User: What surface of the target does the binder cover?

Model: The nanobody covers a largely helical patch of osmotically inducible protein OsmC from the TACK group, where lysines and arginines surround hydrophobic side chains. Every structure and outcome here is a computed prediction, not a laboratory measurement.

User: Here are the sequences, numbered sequentially rather than by an antibody scheme.

Target: MTKLHARAKLVENFRVDVDDQRAHAVALDWSLPDGMDMGPSALELCLMSFAGCYGSIFVLTAKKMRFPLKDLEVKVDAVKSEEAGTITEANVDILLDADAAKDRIQRAHKLTVKSCPVGVLFEKAGVKIRYNLRTVKE

Starting nanobody, our current lead: QVQLQESGGGLVQAGGSLRLSCAASGSSLEDAIVGWYRQAPGKQREFVAISEEVGSDYAGSVKGRFTISRDNAKNTVYLQMNSLEPEDTAVYYCNVFVSFRDYWGQGTQVTVSA

Is predicted binding gained or reduced with the nanobody mutation D102V?

Model: Reduced, sharply. D102 in CDR3 forms a salt bridge with target K64, and with valine the model finds no reliable binding arrangement. Losing that charge pair is the likely cause.

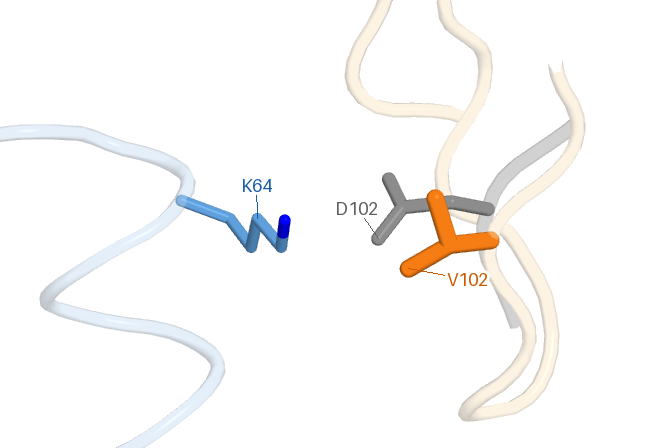
D102V near target K64, with the old side chain gray, the new one orange and target residues blue. Dashes in these pictures mark polar contacts in a single prediction; the discussion ignores those that don't recur across predictions.

User: Is the interaction likely to be reinforced by S99H?

Model: No, likely left as is. Either side chain at this CDR3 position only grazes target S115. Nanobody V54 loses its contact with target R104, at no evident cost.

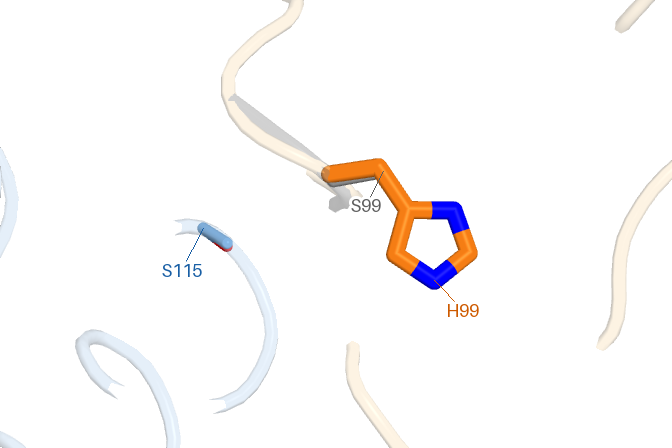
S99H beside target S115.

User: Is I33L+F97G+D102S a predicted gain, loss or neutral change?

Model: A large loss, with no dependable placement. In the current lead, I33 in CDR1 rests against target K64, M65 and L111, and F97 in CDR3 against target L60 and K64. Glycine removes that ring and serine removes D102's charge, so several causes are plausible.

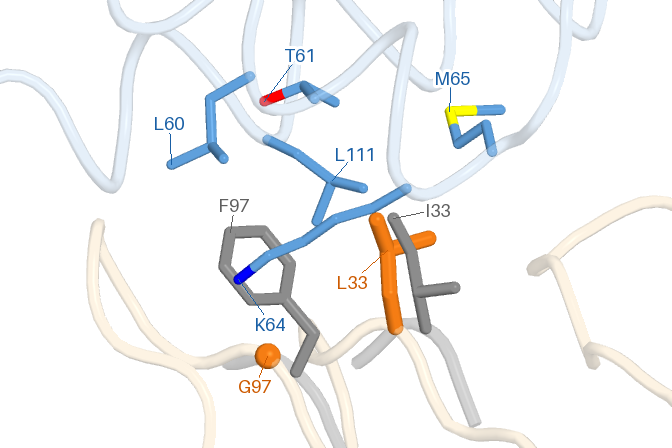
I33L+F97G with target L60, T61, K64, M65 and L111.

User: Does A32Q compromise predicted binding relative to the current lead?

Model: Yes, it does. A32 in CDR1 just brushes target R107, and the glutamine variant cannot be placed with confidence. So slight a contact explains little, though the loop may need a small residue here.

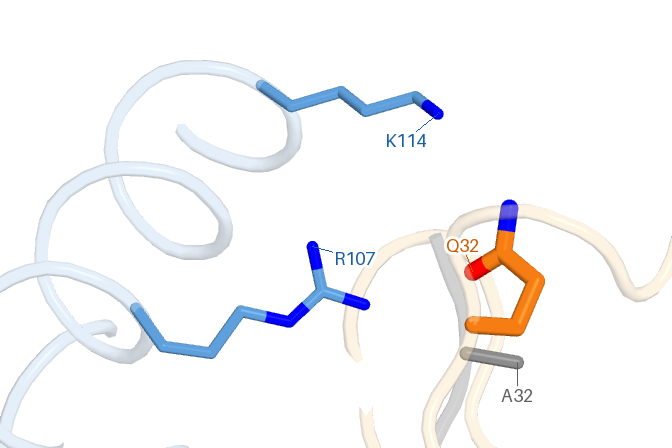
A32Q near target R107 and K114.

User: With L29I+E52D+D57V, would the nanobody be expected to hold on more firmly?

Model: Yes, more firmly, and this becomes the current lead. In CDR2, D52 keeps glutamate's contact with target M65 and salt bridge to R104, while adding packing and a backbone hydrogen bond with target R107. Nanobody V57 lies against target R66, which aspartate only skimmed. Position 29 in CDR1 has no consistent contact either way. The CDR2 changes seem the likelier contributors, but this variant cannot separate them.

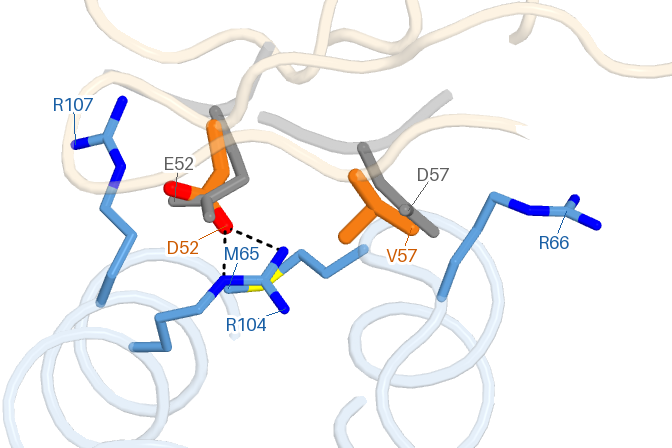
E52D+D57V with target M65, R66, R104 and R107.

User: Does E53G raise or lower predicted binding?

Model: It raises it, so the current lead now includes G53. This CDR2 position gives up a salt bridge to target R107 for a faint touch. The contacts don't explain the gain, though glycine's flexibility might help the loop settle.

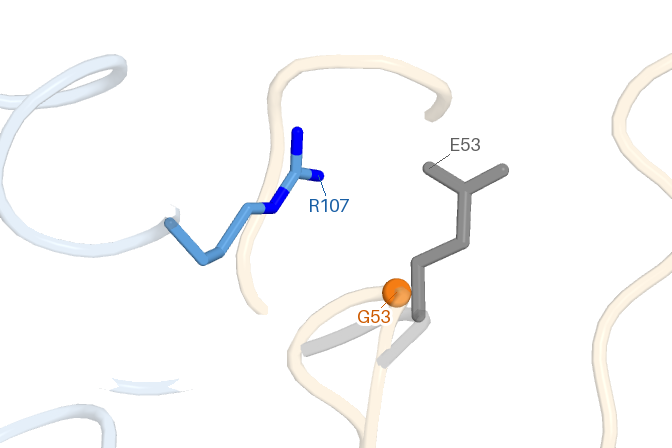
E53G beside target R107.

User: Is I50V likely to reinforce the interaction?

Model: No, it likely stays the same, and I50 remains. Isoleucine at this CDR2 position meets target M65, whereas valine meets target R66. One packing contact apparently substitutes for the other.

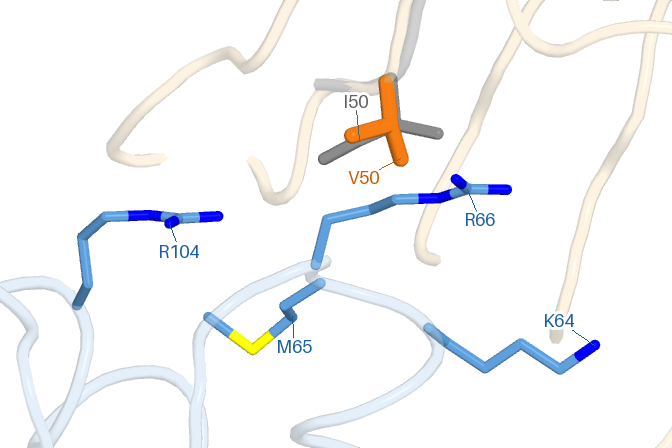
I50V among target K64, M65, R66 and R104.

User: How would you label S99T for predicted binding: gain, loss or neutral?

Model: Neutral. Threonine, like serine, only skims target S115, so its extra methyl seems to add nothing at this edge.

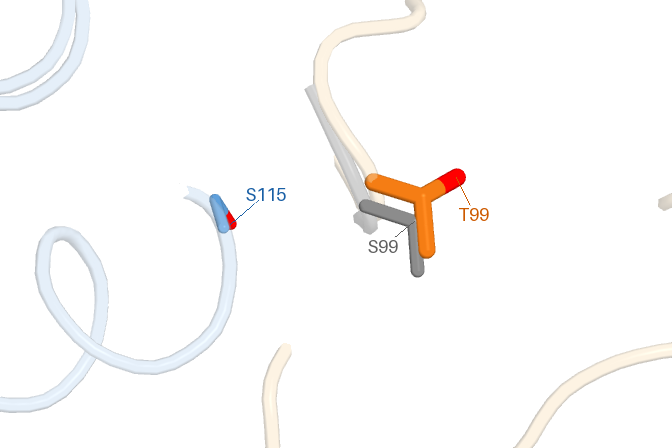
S99T next to target S115.

User: Is D52E expected to compromise binding?

Model: Yes, it weakens it. Glutamate keeps the contact with target M65, the salt bridge to R104 and the backbone bond to R107, and even adds packing against R104. The contacts don't account for the loss, but the shorter aspartate may position the charge with less strain.

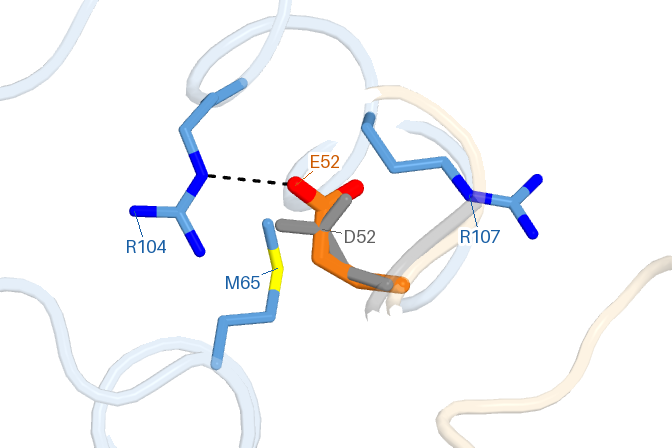
D52E with target M65, R104 and R107.

User: Would E30V+S99Y+D102H give a firmer predicted hold?

Model: No, a weaker one. V30 in CDR1 retains the backbone hydrogen bond to target R107, and Y99 brushes target K114 as well as S115. H102 replaces the salt bridge to target K64 with a hydrogen bond and packing. Given D102V, the missing charge is the main suspect, although it isn't isolated here.

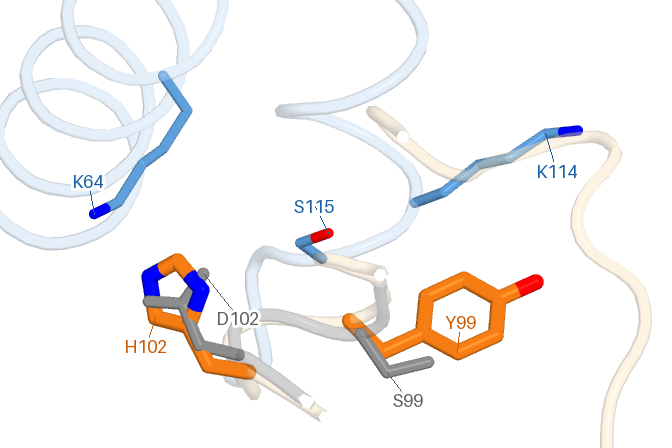
S99Y+D102H near target K64, K114 and S115.

User: Is modelled binding gained or reduced with D52S?

Model: Greatly reduced. Serine preserves the contact with target M65 and the backbone bond to R107, but loses the salt bridge to R104. Together with D52E, this suggests that charge matters most here, and length also counts.

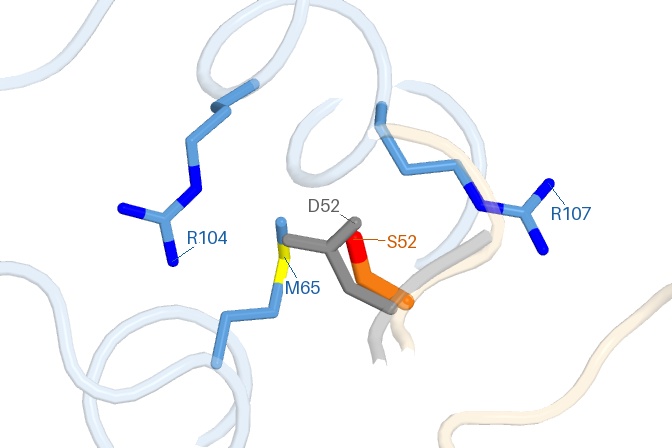
D52S with target M65, R104 and R107.

User: Is D52R+F97L+D102A likely to strengthen the interaction?

Model: No, it is likely undermined severely, and no convincing complex emerges. The mutations remove the acids paired with target R104 and K64, introduce a positive charge near arginines, and replace the ring lying on target L60 and K64. Any of these could contribute.

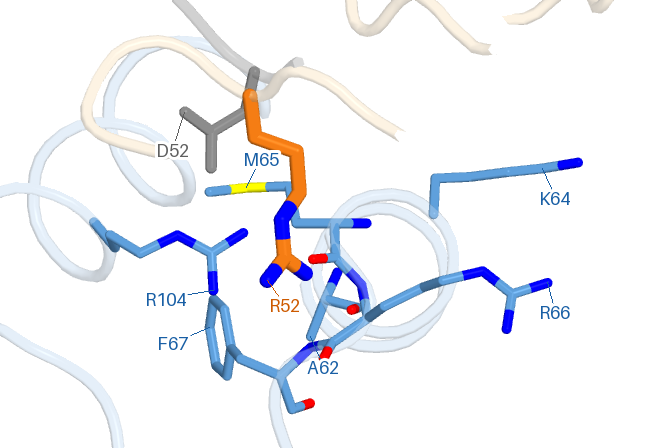
D52R, overlaid on the current lead's pose, with target A62, K64, M65, R66, F67 and R104.

User: Gain, loss or neutral: what is the prediction for E30Y+I50A+S99D?

Model: Loss. Y30 keeps the backbone bond to target R107, and D99 lightly touches target K114 and S115. A50 no longer reaches target M65, although nanobody framework residue Y37 gains a hydrogen bond to target R66. Lost packing at position 50 is a plausible cause, but unproven.

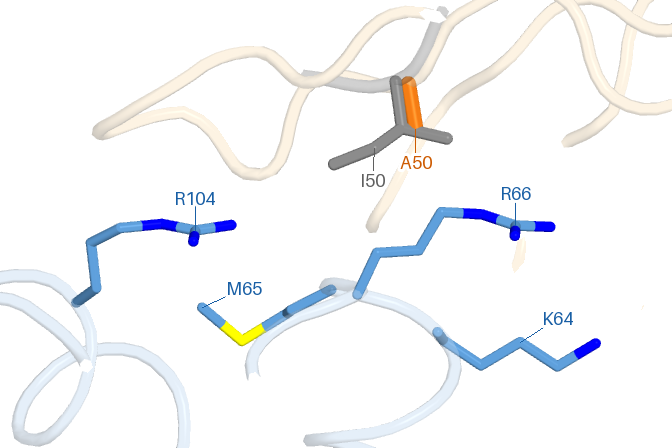
I50A among target K64, M65, R66 and R104.

User: Does I33W+F97W+F100M compromise predicted binding?

Model: Yes, badly, leaving no trustworthy pose. Nanobody I33 and F97 normally pack around target K64, and F100 in CDR3 covers target I57 and L60. Two tryptophans may overcrowd this hydrophobic region, though methionine's share is unknown.

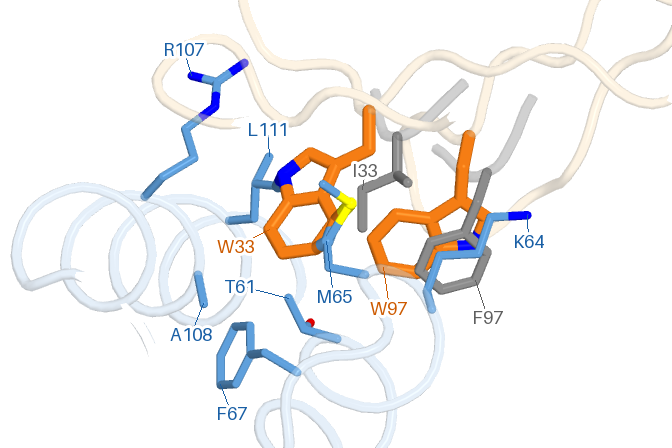
I33W+F97W with target T61, K64, M65, F67, R107, A108 and L111.

User: With G53R, should we expect a firmer hold?

Model: No, a much weaker one. Where glycine hardly meets target R107, arginine brings a like charge close. Nanobody E30 loses its backbone bond to R107 and D31 its packing on target K114, while framework R70 is no longer near R107. Repulsion and bulk probably shift the interface.

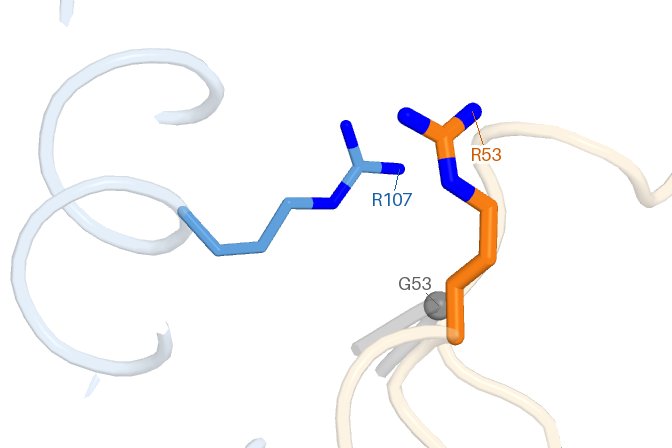
G53R beside target R107.

User: Does predicted binding rise or fall with E30Y+A32Y+I50A?

Model: It falls steeply. Y30 keeps its backbone bond and Y32, like alanine, only grazes target R107. A50 again loses target M65 while nanobody Y37 bonds to target R66, and nanobody F100 moves from target L60 to P117. The drop exceeds that with E30Y+I50A+S99D, hinting again that bulk at position 32 is unwelcome.

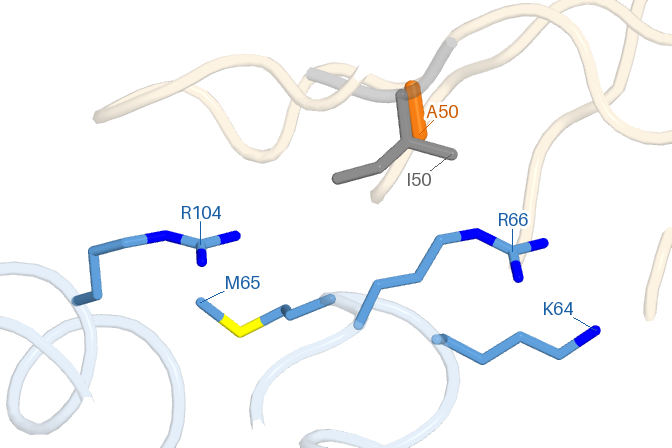
I50A with target K64, M65, R66 and R104.

User: Is the interaction likely to be reinforced by E30R?

Model: No, likely unchanged, so E30 stays. The hydrogen bond to target R107 uses the backbone and survives, which is probably why even a charge reversal is tolerated.

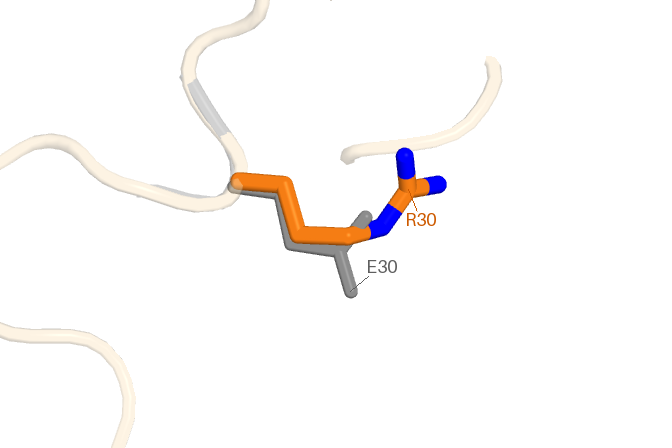
E30R, with no target residue close enough to draw.

User: Would you label F100L a predicted gain, loss or neutral change?

Model: A gain, making it the current lead. Phenylalanine contacts target I57 and L60, while leucine keeps I57 and trades L60 for S115. The smaller, branched side chain may fit this spot more comfortably.

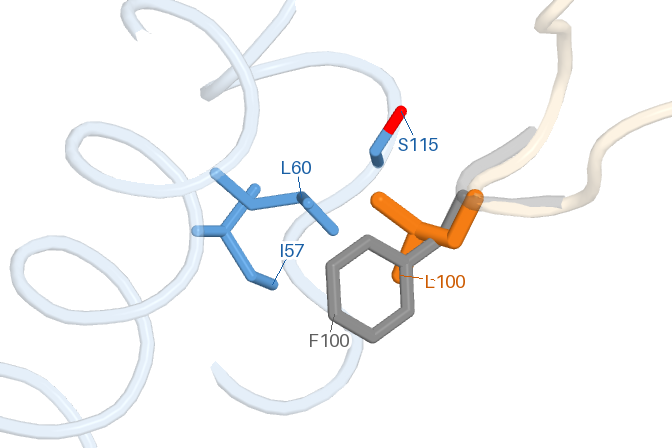
F100L with target I57, L60 and S115.

User: Which design is best overall?

Model: The one carrying L29I+E52D+E53G+D57V+F100L. Its interface is confidently modelled, and its predicted binding is far better than the starting design's.

Final sequence: QVQLQESGGGLVQAGGSLRLSCAASGSSIEDAIVGWYRQAPGKQREFVAISDGVGSVYAGSVKGRFTISRDNAKNTVYLQMNSLEPEDTAVYYCNVFVSLRDYWGQGTQVTVSA

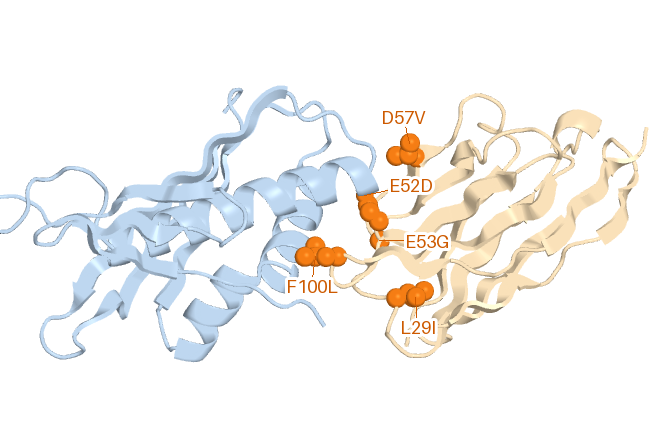
The final complex, with the target pale blue, the nanobody pale orange and side chains that differ from the start as orange spheres.

User: What does this target want from a binder?

Model: The predictions favor well-placed acids around hydrophobic packing. Nanobody D52 pairs with target R104, where aspartate is preferred to glutamate, and D102 pairs with target K64. D31 forms another salt bridge, to target K114, but its importance is untested.

For packing, the favored design sets nanobody I33 against target K64, M65 and L111, F97 against L60 and K64, and L100 against I57 and S115. Nanobody position 50 accepts isoleucine or valine, V54 meets target D103, R104 and R107, and framework F47 joins V57 at target R66. Small residues are favored at nanobody positions 32 and 53, while 30 and 99 tolerate the single mutations tried.

The predictions argue against removing the charge at nanobody 52 or 102, or placing arginine at 53 beside target R107. Enlarging 33 and 97 or trimming 50 to alanine also looks unfavorable, though that evidence comes only from combined mutations.